# Nanobody swaps against a helix-turn-helix domain-containing protein

Target, a helix-turn-helix domain-containing protein or one domain of it: MFENYDDVVHVEDLMEMLDIGRNKAYELLQSGKVKSFKIGKSYRIPKVCIQQYVLSKVNMKIEEFTGNSY

Starting nanobody: QVQLVESGGGLVQAGGSLRLSCAASGSLSNFGIIGWYRQAPGKQRELVAAIWSSGIAIYADSVKGRFTISRGNAKNTVYLQMNSLSVEDTAVYYCAAGEFEWGLDIEDESKYDYWGQGTQVTVSS

This is the structural model for those sequences.
Amino acid sequence: MFENYDDVVHVEDLMEMLDIGRNKAYELLQSGKVKSFKIGKSYRIPKVCIQQYVLSKVNMKIEEFTGNSY
Amino acid sequence: QVQLVESGGGLVQAGGSLRLSCAASGSLSNFGIIGWYRQAPGKQRELVAAIWSSGIAIYADSVKGRFTISRGNAKNTVYLQMNSLSVEDTAVYYCAAGEFEWGLDIEDESKYDYWGQGTQVTVSS
């Protein structure tokens, strides 16, 4: 899932990956629904955190999707 | 208490390579994040690279594609492979270890519990 993206991405990538606007992207980050960290004021989002968010919407764990233990 | 000791610094010509090591007196697996920082003369200390226990790594823009952070086979060592060095990479390089929590600003030095004494890297033109 999201094979063309780096392991850690920016907010603009999150917007593209989830097909959402900037306001919704920041809402997800600020609420913690998509896990992230910061470098200064800039969000950095591990790709696996975005995958986990997507899979949680279909009630599926990431290890069930990938076949790997995480 | 964990003690961190950096090694592998030295003098190198521009375009050259060095590999820095950070050795801990105990296991680094108890820390969520291990980072490399550097401080050039007259500048503030800046993040170079960080690695999580998961193996995920991030890099400052100035070193991306040239530097690689990695964990050693033993759980007490972290490496920084530095390629294509330039004079702008001249600095004292520090290893740091701390707890990670989501939302953390990893440039915030106050979040790292342990620091090494540093190793000098000098790149000559």

The site centres on target strand residues F37, K38 and I39, flanked by loop residues K35, S36 and G40, with V8, P46 and C49 nearby. The nanobody's CDR3 runs along this strand, while CDR2 meets target V8 and F37. Numbering is sequential along each chain and follows no antibody scheme.

All structures and rankings here come from computation, and none from experiment. Each variant makes one swap in the nanobody and is compared with the baseline, the best design so far.

## D105N

What happens when this CDR3 aspartate becomes a neutral amide?

Prediction: The variant ranks about the same, so D105 stays. Both side chains lie against target G40 and hydrogen-bond to its backbone, which suggests the charge is dispensable. Asparagine also touches target K38, while binder I106 loses contact with target F37.

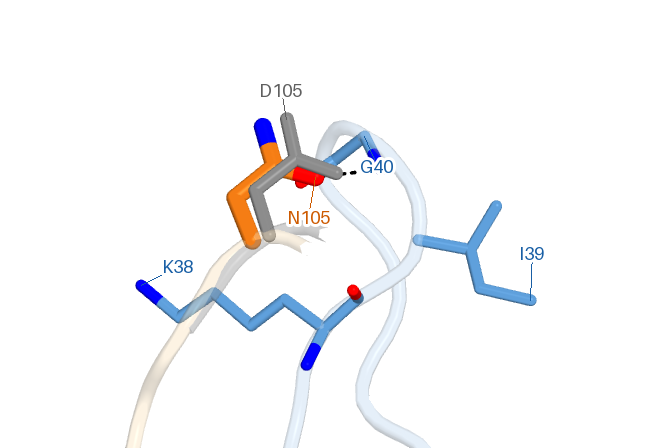
D105N beside target K38, I39 and G40, with the old side chain gray, the new one orange and target residues blue. These views use one predicted model apiece and draw its polar contacts as dashes; the text goes by what most predictions agree on, which may be fewer bonds.

## D105Q

How does glutamine fare at the same position?

Prediction: It ranks worse and is dropped. Aspartate bonds to the backbone of target G40, but this variant cannot be placed reliably. Since asparagine is tolerated, the extra length is a likelier cause than the lost charge.

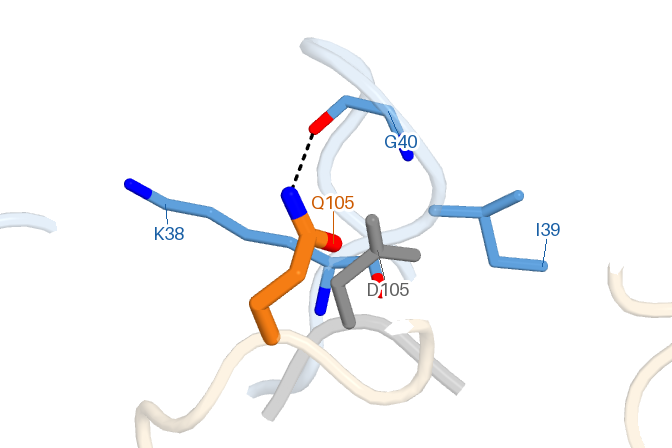
D105Q near target K38, I39 and G40.

## L104S

What does trading this CDR3 leucine for serine do?

Prediction: Serine ranks better and enters the baseline. Either residue pairs with target K38 through a hydrogen bond between backbones, so the contacts do not explain the gain.

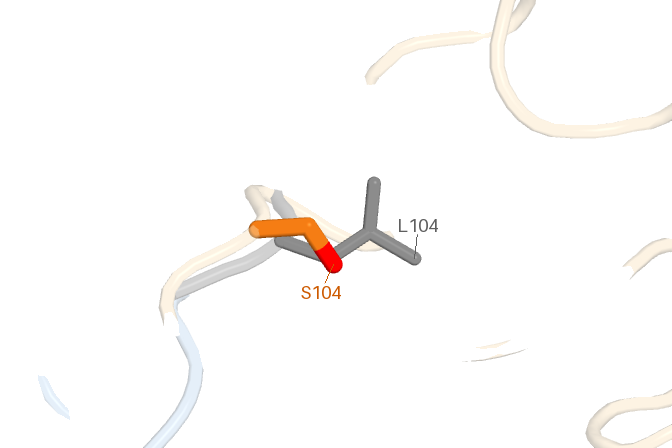
L104S, with no target residue close enough to draw.

## I106E

How does glutamate compare with this CDR3 isoleucine?

Prediction: It ranks far worse, and I106 stays. Isoleucine rests against target F37 and I39 while its backbone bonds to that of K38. The glutamate variant has no dependable modelled pose, plausibly because a charge is costly to bury against those nonpolar side chains.

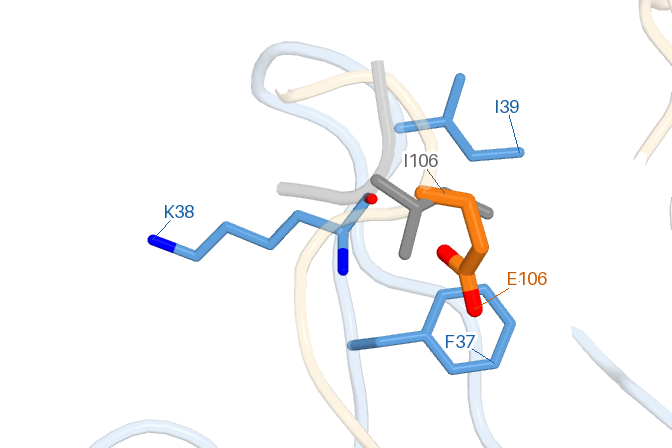
I106E laid onto the earlier design's pose, with target F37, K38 and I39.

## I58D

What follows when this CDR2 isoleucine becomes aspartate?

Prediction: The variant ranks better and becomes the baseline. Aspartate keeps isoleucine's contact with target V8, adds F37 and forms a salt bridge with R44. Target R44 also gains a hydrogen bond from the backbone of binder Y59 and a salt bridge with binder D61. This polar network probably accounts for the gain.

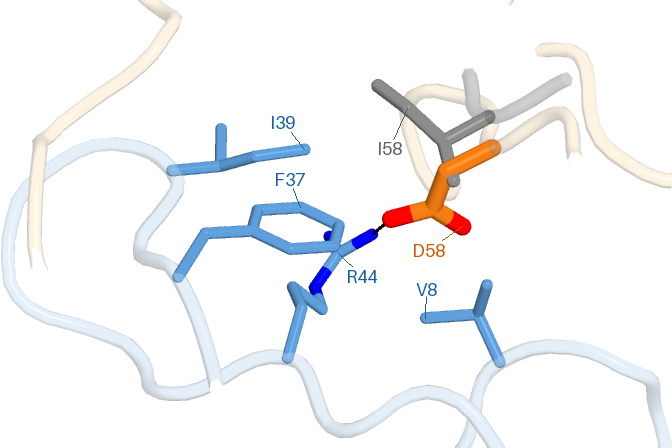
I58D among target V8, F37, I39 and R44.

## E107T

Does replacing this CDR3 glutamate with threonine matter?

Prediction: Threonine ranks better and is carried forward. Both residues touch target I39, and binder L47 loses its own contact with that residue. A short, uncharged side chain may suit this nonpolar neighbour better.

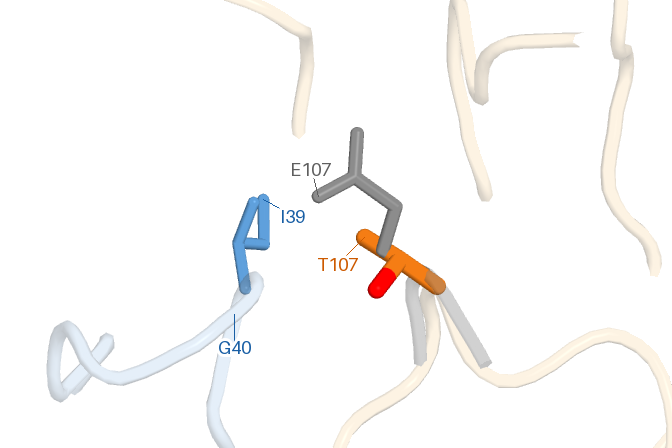
E107T beside target I39 and G40.

## W52L

What is the effect of leucine in place of this CDR2 tryptophan?

Prediction: The design ranks better, so L52 joins the baseline. Tryptophan leans on target F37, whereas leucine makes no lasting target contact. However, binder I56 now meets target P46, and binder D58 packs against target R44. Removing the bulky ring may let its neighbours settle closer.

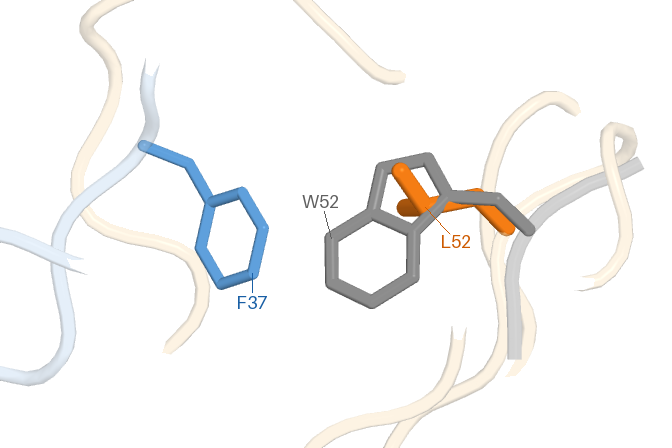
W52L next to target F37.

## G103N

What happens when this CDR3 glycine becomes asparagine?

Prediction: The ranking holds steady, and G103 stays. The backbone hydrogen bond with target S36 persists, and the added side chain finds no new partner.

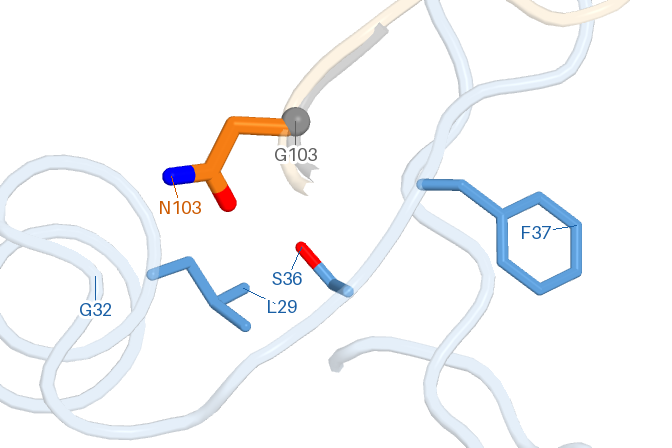
G103N with target L29, G32, S36 and F37.

## S104I

How does isoleucine compare with the serine now in CDR3?

Prediction: The two rank about level, so serine remains. Both keep the backbone bond with target K38. Isoleucine is as large and nonpolar as leucine, so neither property alone seems to explain leucine's lower rank.

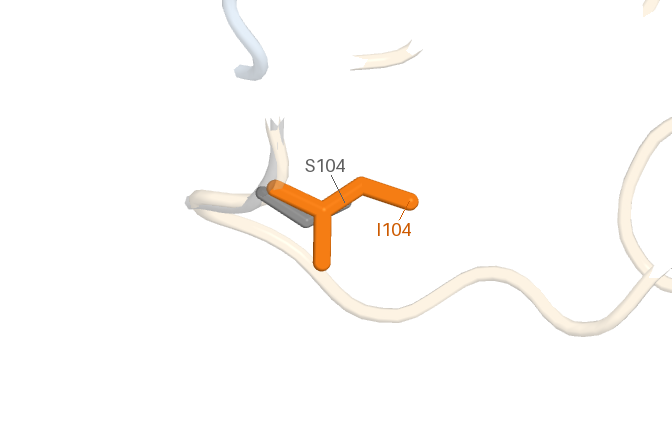
S104I, with no target residue near enough to show.

## A57M

What does lengthening this CDR2 alanine to methionine do?

Prediction: It leaves the ranking essentially unchanged and is not kept. Each residue only grazes target V8, so the longer chain appears to add no useful packing.

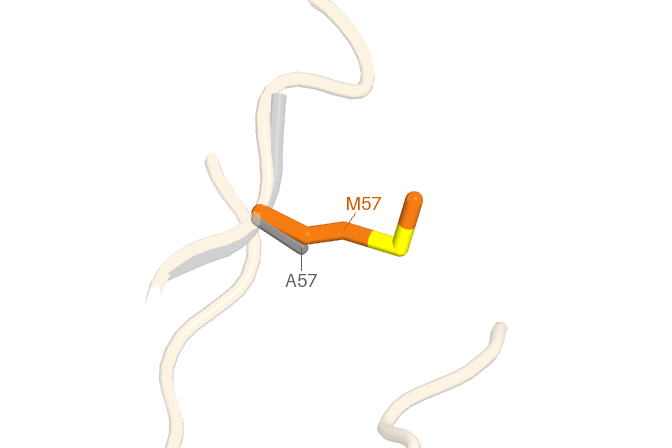
A57M, with no target residue within drawing distance.

## I56F

How does phenylalanine fare in place of this CDR2 isoleucine?

Prediction: It ranks far worse, and I56 stays. Isoleucine touches target P46, while the ring also reaches V8 and V48. Binder L52 gains contact with target F37, but binder D58 loses target V8. The ring may disturb the fit of CDR2, though the contacts do not clearly explain so large a drop.

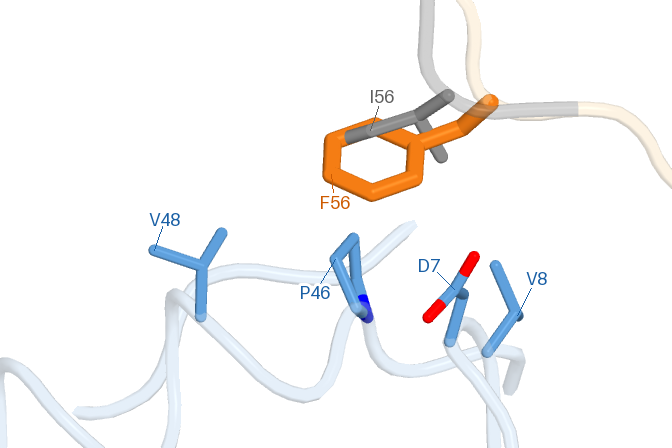
I56F among target D7, V8, P46 and V48.

## I106R

What does arginine do at CDR3 position 106?

Prediction: The variant ranks far worse and is set aside. Where isoleucine sits against target F37 and I39, arginine yields no reliable arrangement of the complex. With both charges disfavoured, the position seems to need nonpolar packing.

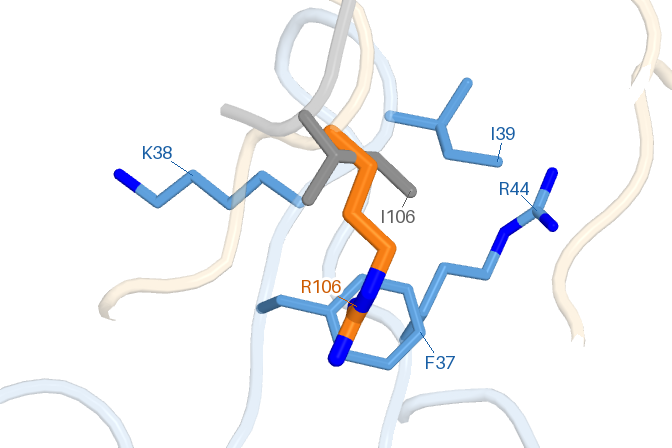
I106R laid onto the earlier design's pose, with target F37, K38, I39 and R44.

## S104T

Does adding a methyl group to this CDR3 serine matter?

Prediction: Threonine ranks about the same, leaving the baseline as it is. The hydrogen bond to target K38 survives, as expected of one made between backbones.

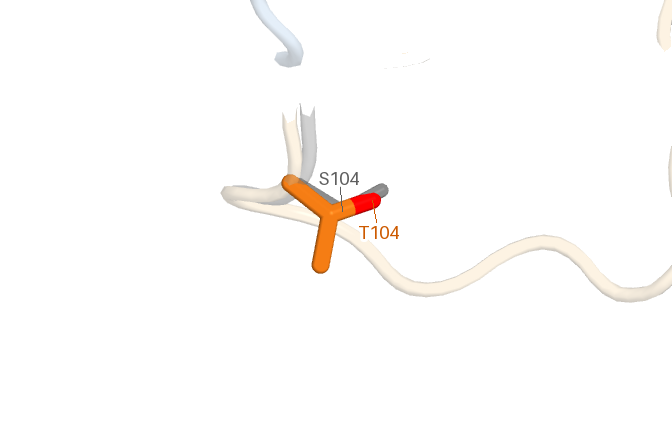
S104T, with no target residue close enough to appear.

## S104A

What if that serine loses its hydroxyl?

Prediction: Alanine ranks alongside serine, which stays. The backbone still pairs with target K38, so the hydroxyl appears unnecessary.

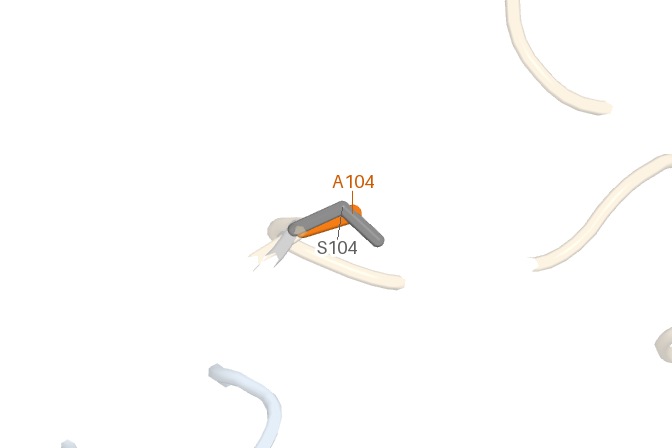
S104A, with no target residue near enough to draw.

## I34V

What comes of shortening this CDR1 isoleucine to valine?

Prediction: There is no real change in rank, and I34 remains. Neither residue keeps in contact with the target, and the nanobody appears to tolerate the trim.

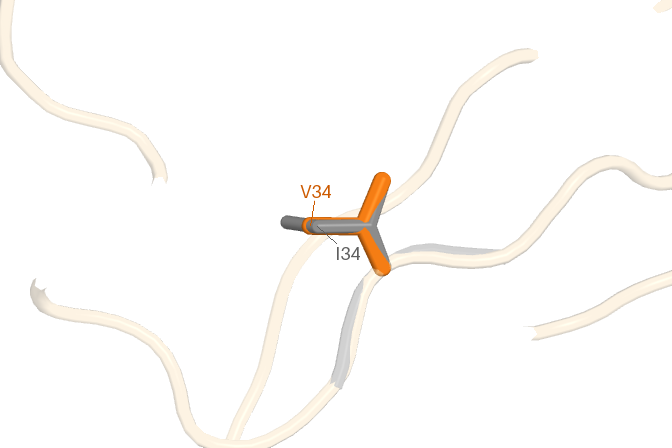
I34V, with no target residue in drawing range.

## D58W

How does tryptophan compare with the aspartate now in CDR2?

Prediction: It ranks about the same, so D58 stays. The swap gives up aspartate's contacts with target V8 and R44, along with the bonds from binder Y59 and D61 to R44. The ring lies against target F37 and I39, and binder I56 gains target V48. Nonpolar packing may offset the lost polar network.

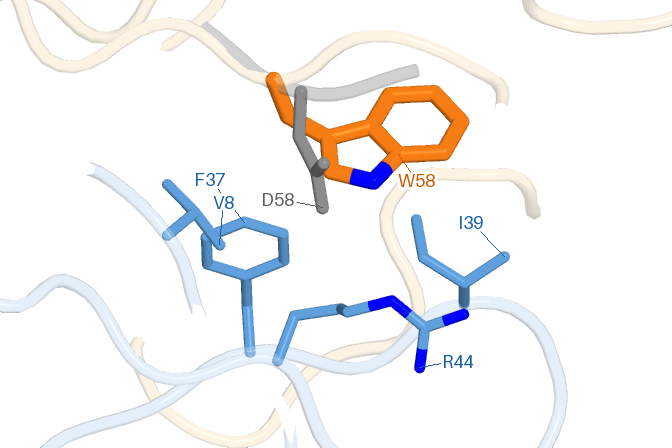
D58W among target V8, F37, I39 and R44.

## W102F

What happens when this CDR3 tryptophan becomes phenylalanine?

Prediction: The variant ranks level with the baseline, which keeps W102. Phenylalanine loses target P46 but still covers K35, S36 and C49, so the smaller ring apparently suffices.

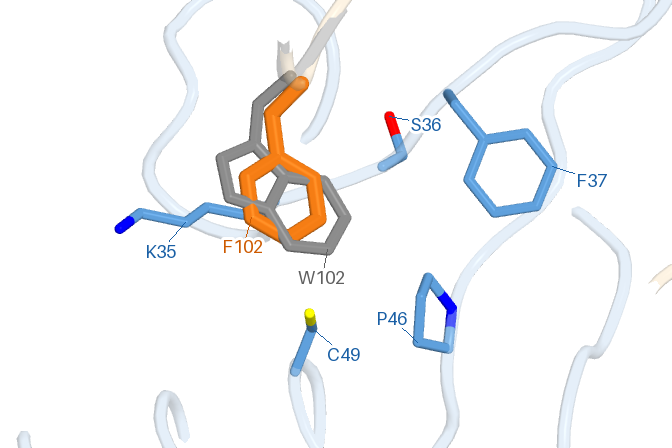
W102F with target K35, S36, F37, P46 and C49.

## W102I

How does isoleucine fare at that position?

Prediction: It ranks worse and is not kept. Of tryptophan's target partners, K35, S36, P46 and C49, only K35 remains. A short, branched side chain probably cannot span the surface that a flat ring covers.

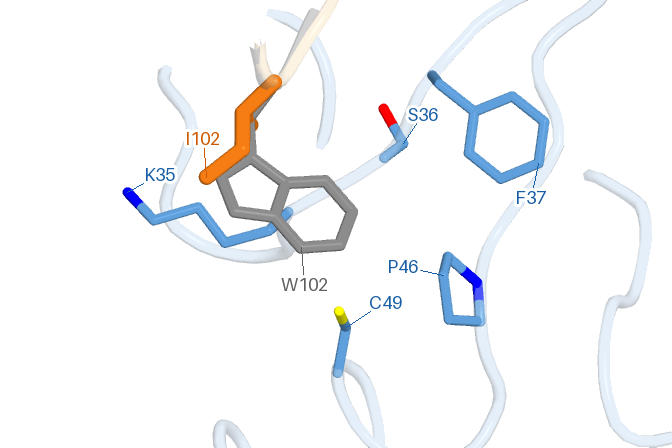
W102I with target K35, S36, F37, P46 and C49.

## W52L, I58D, L104S and E107T together

The best design carries these four swaps. It ranks far better than the start, and its interface is predicted with confidence.

Final nanobody: QVQLVESGGGLVQAGGSLRLSCAASGSLSNFGIIGWYRQAPGKQRELVAAILSSGIADYADSVKGRFTISRGNAKNTVYLQMNSLSVEDTAVYYCAAGEFEWGSDITDESKYDYWGQGTQVTVSS

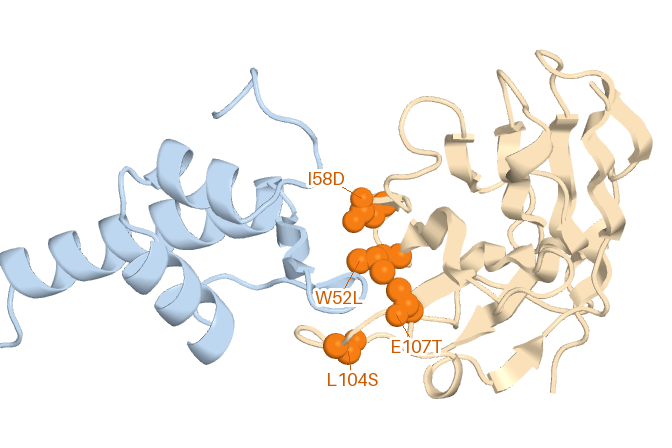
The final complex, with the target pale blue, the binder pale orange and the side chains that differ from the start as orange spheres.

## What this target wants from a binder

The predictions favour a CDR3 whose backbone pairs with target S36 and K38 through binder positions 103, 104 and 106. They prefer an aromatic ring at 102 and isoleucine at 106, against target F37 and I39. Aspartate or asparagine at 105 reaches the backbone of target G40, and threonine outranks glutamate at 107. Serine, alanine, threonine and isoleucine serve about equally at 104.

In CDR2, the predictions favour leucine over tryptophan at 52, and isoleucine at 56 against target P46. Position 58 can take either aspartate, which engages target R44 together with binder Y59 and D61, or tryptophan, which covers target F37 and I39. Binder F100 also touches target F37, and binder K64 forms a salt bridge with target D6, though no variant tests either.

The binder choices the predictions most disfavour are a charge at 106 and phenylalanine at 56. Isoleucine at 102 or 58, glutamine at 105 and leucine at 104 also rank below their alternatives.